# A minibinder for a Mucorineae WWE domain protein

A tryptophan, with its broad indole ring, stands out on the strands of this site in a WWE domain-containing protein from Mucorineae. The binder is a helical protein of 88 residues.

Target sequence: MSSFRWMYSCGKTWISLDEIAQCQIEKLWNCDQANWIICNSFPDPVFVDTFQMILIHNGRSYTIARSNNHFIAT

Starting binder: NEVQRLASRILQASEGAAELRKKGKPPSFEFFLPYLFKILLPYASHLDYIEKTLEQRLKEEDDPELKKLLEEFIEIIKKIKEEVKKKQ

Structure prediction before any mutation:
């Protein structure tokens, strides 16, 4: 299935966010919104801004990215 | 309008934080400050507009948790305005 995945970076690695976060961040992205979410990847509420492409957890900012399967149509 | 979008996002963040506080899961507001500096600093000439937008919502809002959060965000904007004036 062609689907999009949200990932976050701690500077050196990209880590896939949990399935709860995937659903919530995708909703924010489709509506061009920013909000707090609760997910399993972090023990506390995090703030996600899909315009700035960042996730804030306890004052620490992580770059996020929306990734998909890449293929070349011929 | 980009300034109106920014004000709307601050209002959305306040509303979300109020809901989390009501559920006993208060967000770490003081850790949110670096984000606010990052998104507001490029719009330093529009901070008065953003502050007034939040102040107007504060006057109209009945939810005590949201009112408290709006007051906190307004105070942050005033601090950012002070910092911008120091660099002028």
């Amino acid at each position: 299935m062609s689907s999009f995945r949200w990932m976050y970076s701690c500077g050196k690695t990209w880590i896939s966010l949990d399935e709860i976060a995937q659903c919530q961040i995708e909703k924010l992205w489709n509506c061009d919104q920013a909000n707090w979410i609760i997910c399993n990847s972090f023990p506390d509420p995090v703030f996600v801004d899909t315009f700035q492409m960042i996730l804030i957890h306890n004052g620490r900012s992580y770059t996020i990215a929306r990734s998909n399967n890449h293929f070349i149509a011929t | 309008n980009e300034v109106q979008r920014l004000a709307s996002r601050i209002l959305q963040a306040s509303e979300g934080a109020a809901e989390l506080r009501k559920k006993g899961k208060p967000p770490s507001f003081e850790f949110f400050l670096p984000y606010l500096f990052k998104i507001l600093l490029p719009y330093a000439s529009h901070l008065d507009y953003i502050e007034k937008t939040l102040e107007q919502r504060l006057k109209e809002e009945d939810d005590p948790e949201l009112k408290k959060l709006l007051e906190e965000f307004i105070e942050i904007i005033k601090k950012i305005k002070e910092e911008v004036k120091k660099k002028q």

All structures and effects here are computed, and none is measured. Each mutant carries changes in the binder and is compared with the parent, the best design up to that point.

## Helix 1 and the start of helix 2

The first mutant pairs G16M in helix 1 with S28L in the following loop. The starting design has no reliable placement on the target, so neither old residue has known contacts. The pair is predicted to be neutral and is dropped. The added hydrophobic bulk leaves the placement uncertain.

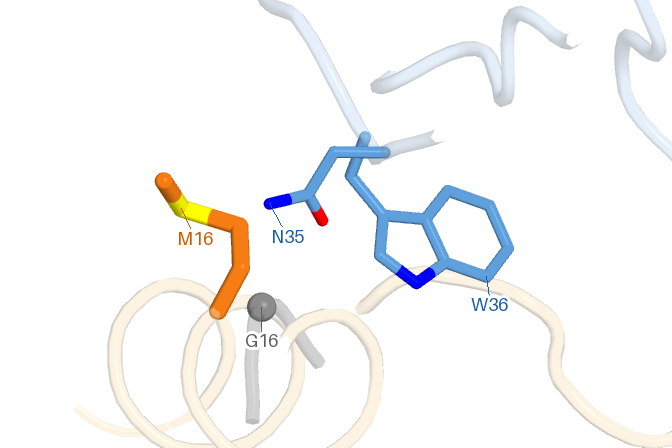
G16M near target Asn35 and Trp36, with the old side chain in gray, the new one in orange and target residues in blue. These views use one predicted model apiece and draw its polar contacts as dashes; some don't hold up in repeat predictions, and the text doesn't count them.

R9I in helix 1 and F31L in helix 2 also replace residues without defined contacts. This mutant ranks higher and becomes the parent. It docks convincingly, with Ile9 against target Phe47, while Leu31 touches target Asn58 and makes a backbone-to-backbone hydrogen bond with Gly59. Either change could be responsible.

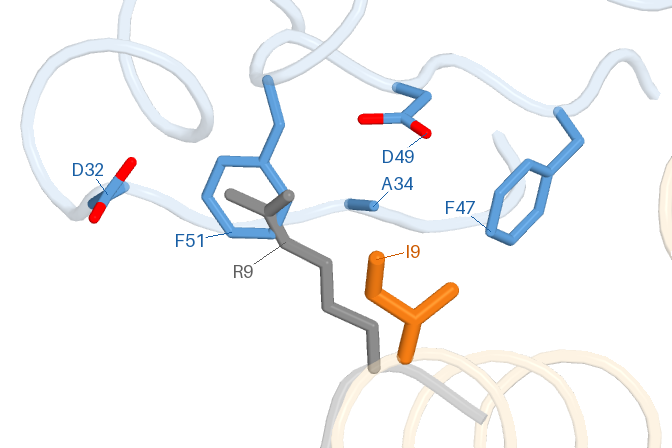
R9I with target Asp32, Ala34, Phe47, Asp49 and Phe51.

L31K puts a charge on the residue that meets target Asn58 and Gly59. The predicted effect is neutral, and Leu31 stays. Lysine keeps the same contacts, probably because its aliphatic stem can stand in for leucine and the hydrogen bond needs only backbone.

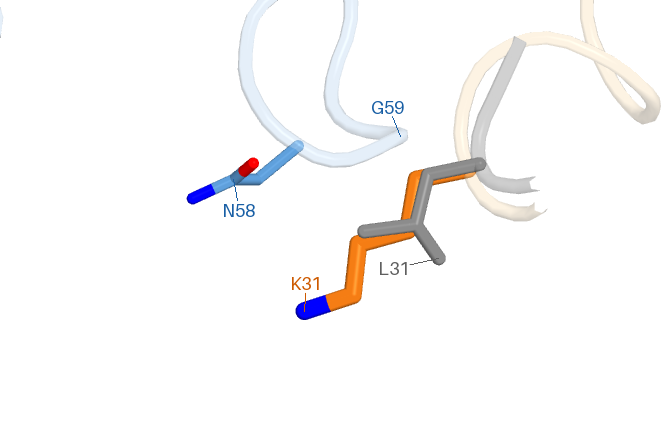
L31K beside target Asn58 and Gly59.

## The face of helix 2

F32V, Y35H and L36F arrive together. In the parent, Phe32 lies against target Trp36 and Phe47. Tyr35 covers target Phe47, Asp49, Ile54 and Ile56 and hydrogen-bonds to Asp49, while Leu36 has no consistent contact. The set is predicted to be beneficial and is carried forward.

Val32 keeps its predecessor's partners and adds target Ile56. His35 retains the Asp49 bond and trades Phe47 for Gln52, and the binder's Phe36 now meets Phe47. Smaller side chains beside a new ring may fit this hydrophobic surface more evenly. Elsewhere, Ile9 leaves Phe47, Arg5 gains a salt bridge to target Asp32, and Ser28 hydrogen-bonds to target Asn58.

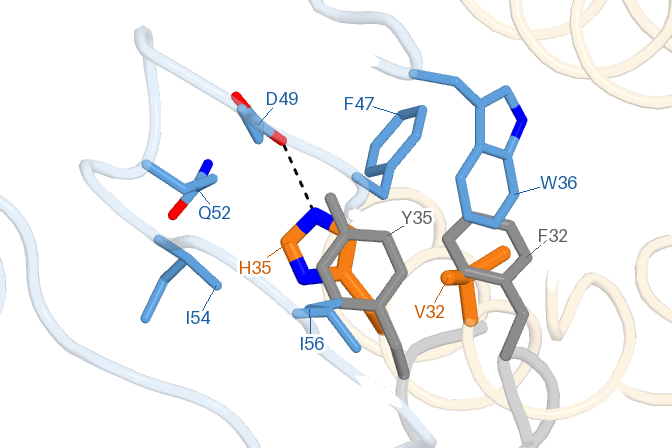
Y35H and F32V with target Trp36, Phe47, Asp49, Gln52, Ile54 and Ile56.

## Helix 1 and positions beyond it

R5N and A13Y both alter helix 1. Arg5 pairs with target Asp32, while Ala13 touches target Phe47 and has a backbone hydrogen bond involving Trp36. The mutant ranks far lower, with no dependable docking, and is discarded. Asparagine cannot form the salt bridge, and tyrosine may be too large for so close an approach.

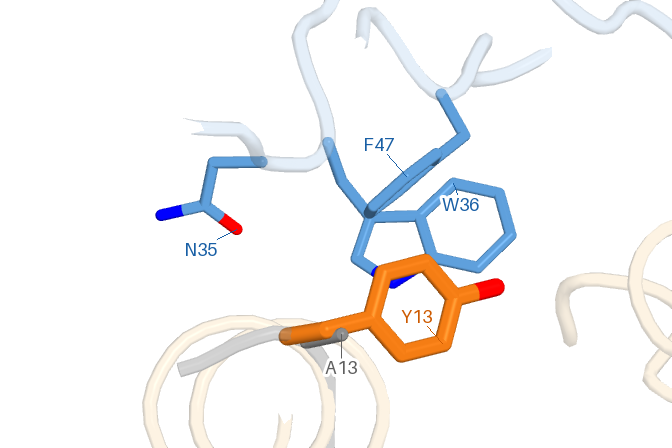
A13Y laid onto the parent's pose, with target Asn35, Trp36 and Phe47.

V84A trims a helix 4 residue that makes no lasting target contact. It is predicted to be neutral and is not kept. Alanine is likewise out of contact.

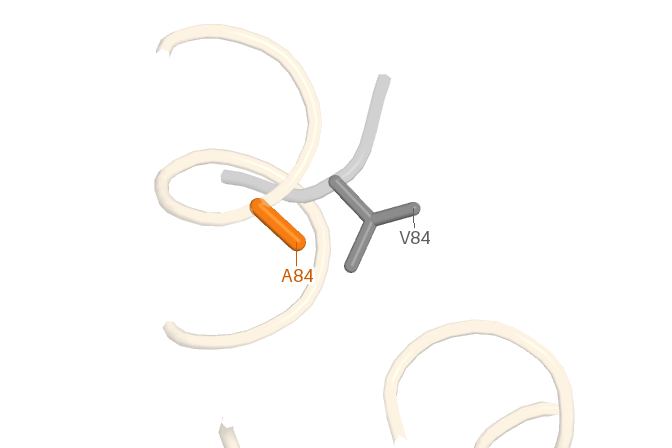
V84A, with no target residue near enough to draw.

Next come I9N and P26K. Ile9 now rests on target Ala34, and Pro26 in the loop grazes target Pro45. The pair ranks higher and gives the new parent. Asn9 still touches Ala34, and Lys26 brushes target Asp44 and Pro45. A positive charge near Asp44 may help, but such small contact differences do not explain the gain.

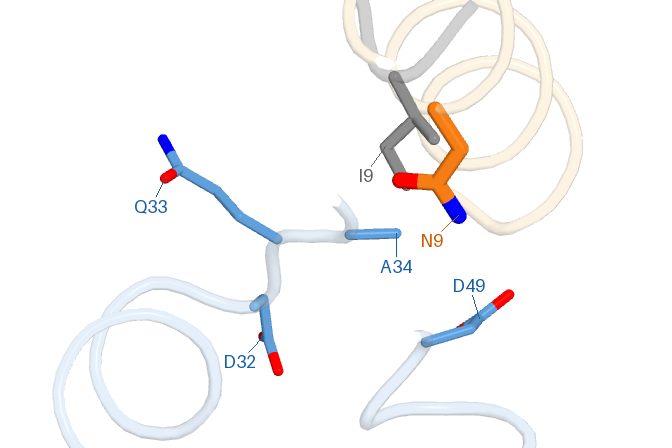
I9N with target Asp32, Gln33, Ala34 and Asp49.

## Around target Trp36 and Phe51

R5K, A13E and F29Q replace Arg5, which lies on target Asp32 and Phe51, Ala13 by target Trp36 and Phe47, and Phe29 on Trp36. The prediction is strongly deleterious, so the parent stands. No reliable complex forms, perhaps because a charge and an amide suit the aromatic patch poorly.

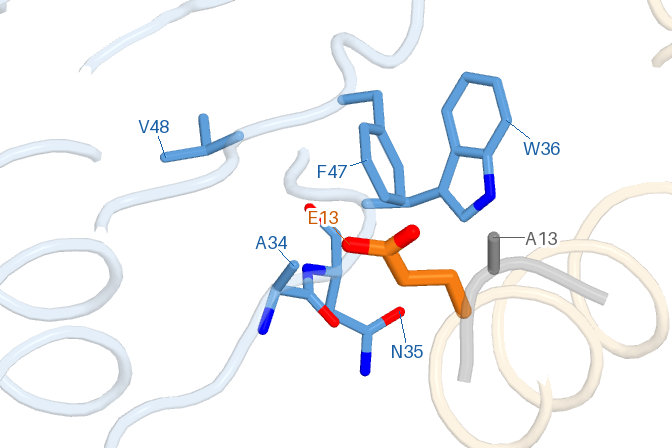
A13E laid onto the parent's pose, with target Ala34, Asn35, Trp36, Phe47 and Val48.

Another mutant combines E2Q, F29M and H35M. Glu2 only grazes target Phe51, Phe29 meets Trp36, and His35 touches Ile56 in this parent. It ranks much lower and is rejected. Its placement is uncertain, and flexible methionines may be poor substitutes for rigid rings.

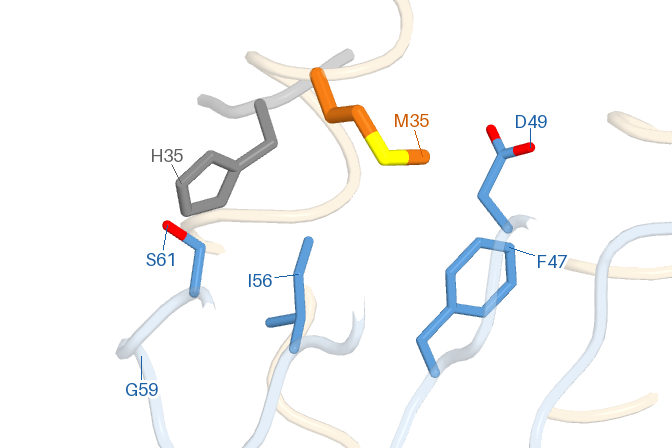
H35M with target Phe47, Asp49, Ile56, Gly59 and Ser61.

R5K appears again with A17I and L31F. Arg5 contacts target Asp32 and Phe51, Ala17 sits against Trp36, and Leu31 lies along Asn58 and Gly59. The combination is predicted to be highly deleterious and is dropped. Docking becomes unreliable, possibly through crowding at positions 17 and 31, though the lysine may contribute.

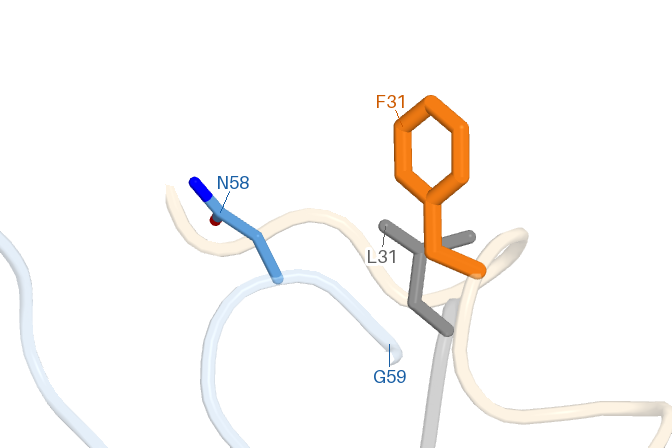
L31F laid onto the parent's pose, beside target Asn58 and Gly59.

R5Q and Q12N alter Arg5, on target Asp32 and Phe51, and Gln12, on target Gln33. This mutant ranks far below the parent and is set aside. It has no trustworthy placement, and the lost charge near Asp32 is one possible cause.

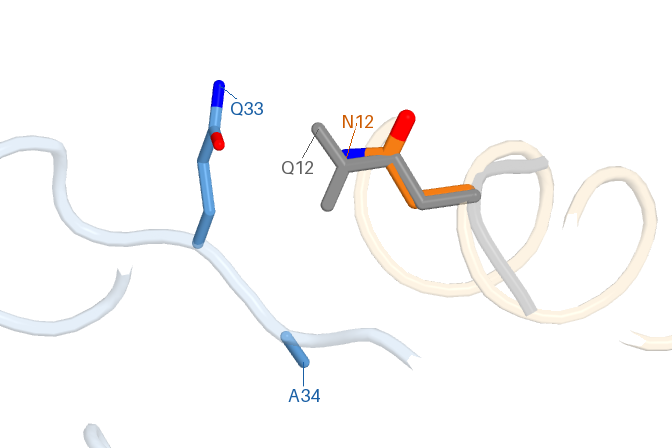
Q12N laid onto the parent's pose, with target Gln33 and Ala34.

E2Q, A17Q and K25E replace Glu2 at the edge of target Phe51, Ala17 on Trp36 and Lys25 on Ile38. A large drop is predicted, and none is retained. The new residues keep the same partners, but Ser28 loses its hydrogen bond to target Asn58. A bulkier residue on Trp36 or the reversed charge might shift the loop, though the contacts hardly account for so large an effect.

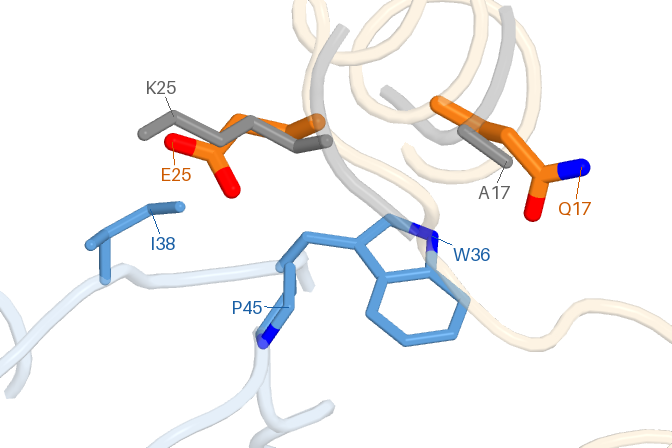
K25E and A17Q with target Trp36, Ile38 and Pro45.

## The target strand at Ala34 and its neighbors

Q12N alone shortens the residue that touches target Gln33. It is predicted to be beneficial, and this mutant becomes the parent. Asn12 hydrogen-bonds to the backbone of target Ala34 and lies against Asn35, so the shorter amide appears to have the right reach. Asn9 also bonds to that backbone in this design. The result points to R5Q as the cause of the earlier R5Q and Q12N mutant's fall.

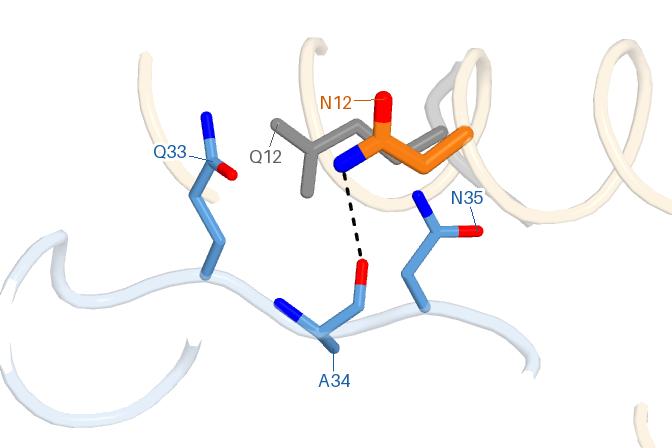
Q12N with target Gln33, Ala34 and Asn35.

N9K and N12Q replace both asparagines that bond to target Ala34. The mutant ranks lower, and the asparagines stay. Lys9 touches Ala34 and gains a salt bridge to target Asp49, while Gln12 returns to Gln33. Arg5 also leaves target Phe51, and Lys25 leaves Pro45. The new ion pair apparently cannot make up for these losses and the missing backbone bonds.

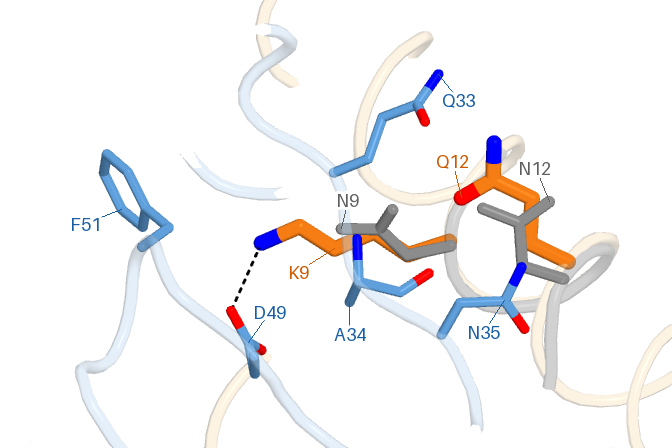
N9K and N12Q with target Gln33, Ala34, Asn35, Asp49 and Phe51.

S28D, E61T and K68E change Ser28, which hydrogen-bonds to target Asn58, along with Glu61 and Lys68, which have no steady partners on the target. The set is predicted to be deleterious and is not adopted. Asp28 bonds to the backbone of target Asn58 and Gly59, but Lys25 loses Ile38 and Phe29 loses Trp36. The new bonds may pull the loop off its hydrophobic contacts, although the distant changes could also matter.

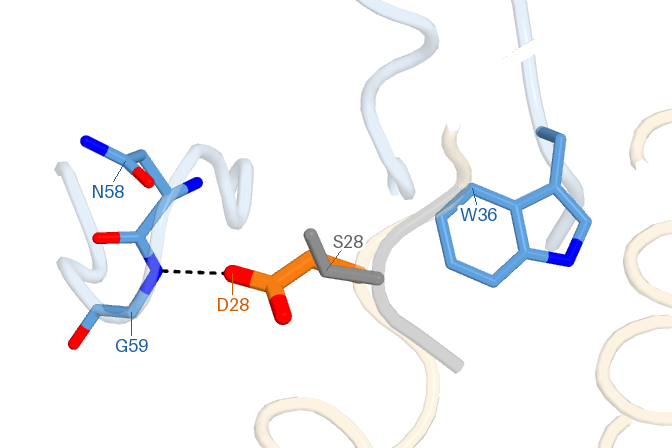
S28D with target Trp36, Asn58 and Gly59.

R5K and N9V replace Arg5, which bridges to target Asp32 and touches Phe51, and Asn9, bonded to Ala34. This pair ranks below the parent and is dropped. Lys5 keeps the salt bridge but misses Phe51, and Val9 touches Ala34 without the hydrogen bond. Charge and packing alone seem insufficient here.

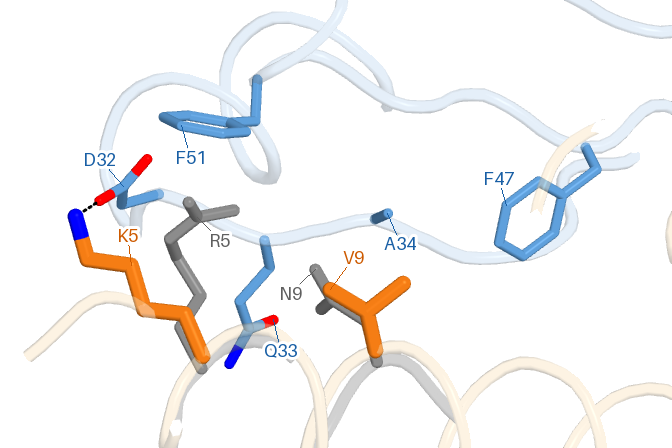
R5K and N9V with target Asp32, Gln33, Ala34, Phe47 and Phe51.

A13L and F29G enlarge Ala13, by target Trp36 and Phe47, and remove the Phe29 ring from Trp36. The predicted effect is severely deleterious, leaving the parent in place. No credible docking remains. Leucine may hold helix 1 away, while glycine gives up packing and can weaken helix 2.

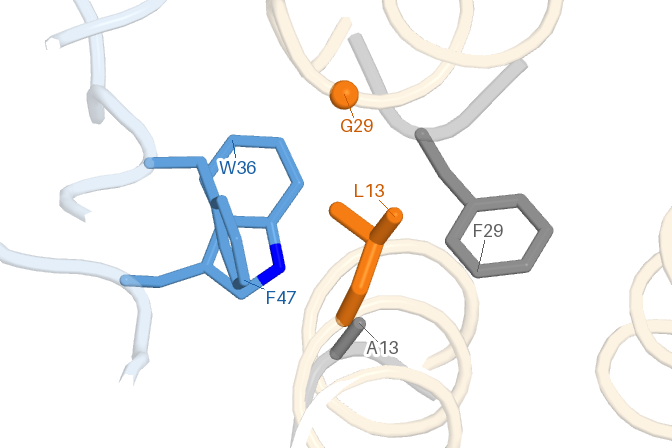
A13L and F29G with target Trp36 and Phe47.

R5V, N9Q and K26E alter Arg5 on target Asp32 and Phe51, Asn9 on Ala34, and Lys26 at the fringe of Asp44 and Pro45. The mutant ranks far lower and is discarded. Val5 keeps only Phe51, Gln9 moves its hydrogen bond to target Asp49, and Glu26 grazes only Pro45. Asn12 also loses target Asn35, and Lys25 loses Pro45. Removing positive charges near acidic target residues probably adds to the cost.

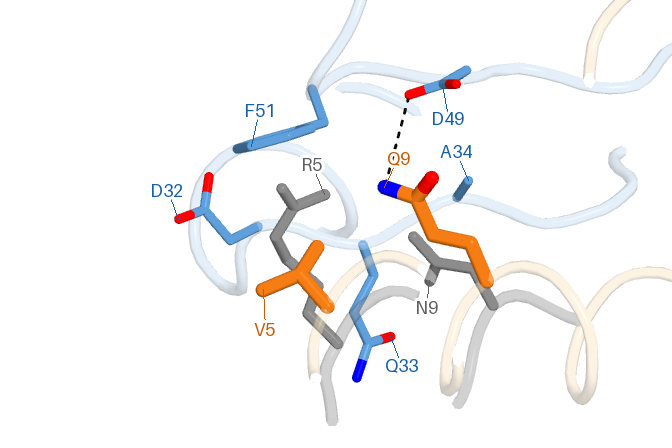
N9Q and R5V with target Asp32, Gln33, Ala34, Asp49 and Phe51.

## What the target wants

The best design is the mutant made by Q12N alone. It ranks far above the start, has a confidently predicted interface, and carries R9N, Q12N, P26K, F31L, F32V, Y35H and L36F overall.

Its sequence: NEVQRLASNILNASEGAAELRKKGKKPSFELVLPHFFKILLPYASHLDYIEKTLEQRLKEEDDPELKKLLEEFIEIIKKIKEEVKKKQ

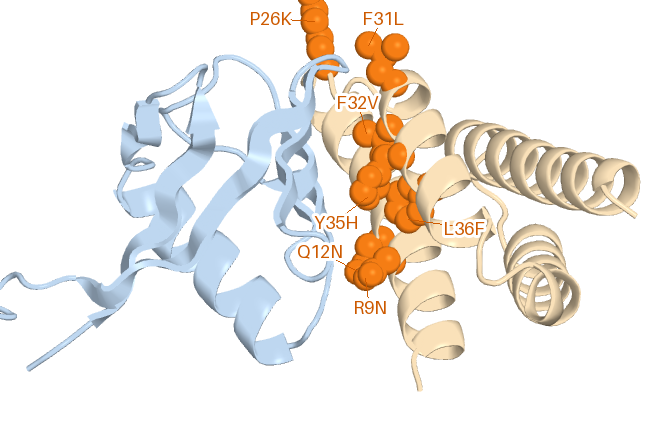
The whole complex, with the target in pale blue, the binder in pale orange and side chains that differ from the start as orange spheres.

The predictions favor close hydrophobic cover of target Trp36 and Phe47. Binder Ala17, Leu20, Pro27, Phe29 and Val32 surround the tryptophan, while Ala13, Val32 and Phe36 meet the phenylalanine. Around this core, they favor Arg5 against target Asp32 and Phe51, short amides at 9 and 12 for the Ala34 backbone, and His35 bonded to Asp49. Ser28 and Lys25 tie the loop to target Asn58 and Ile38, and position 31 accepts leucine or lysine.

The predictions argue against enlarging Ala13 or Ala17, removing the Phe29 ring, replacing Arg5, and putting acidic residues at 25, 26 or 28. These cautions come from combined changes, so most individual costs remain uncertain.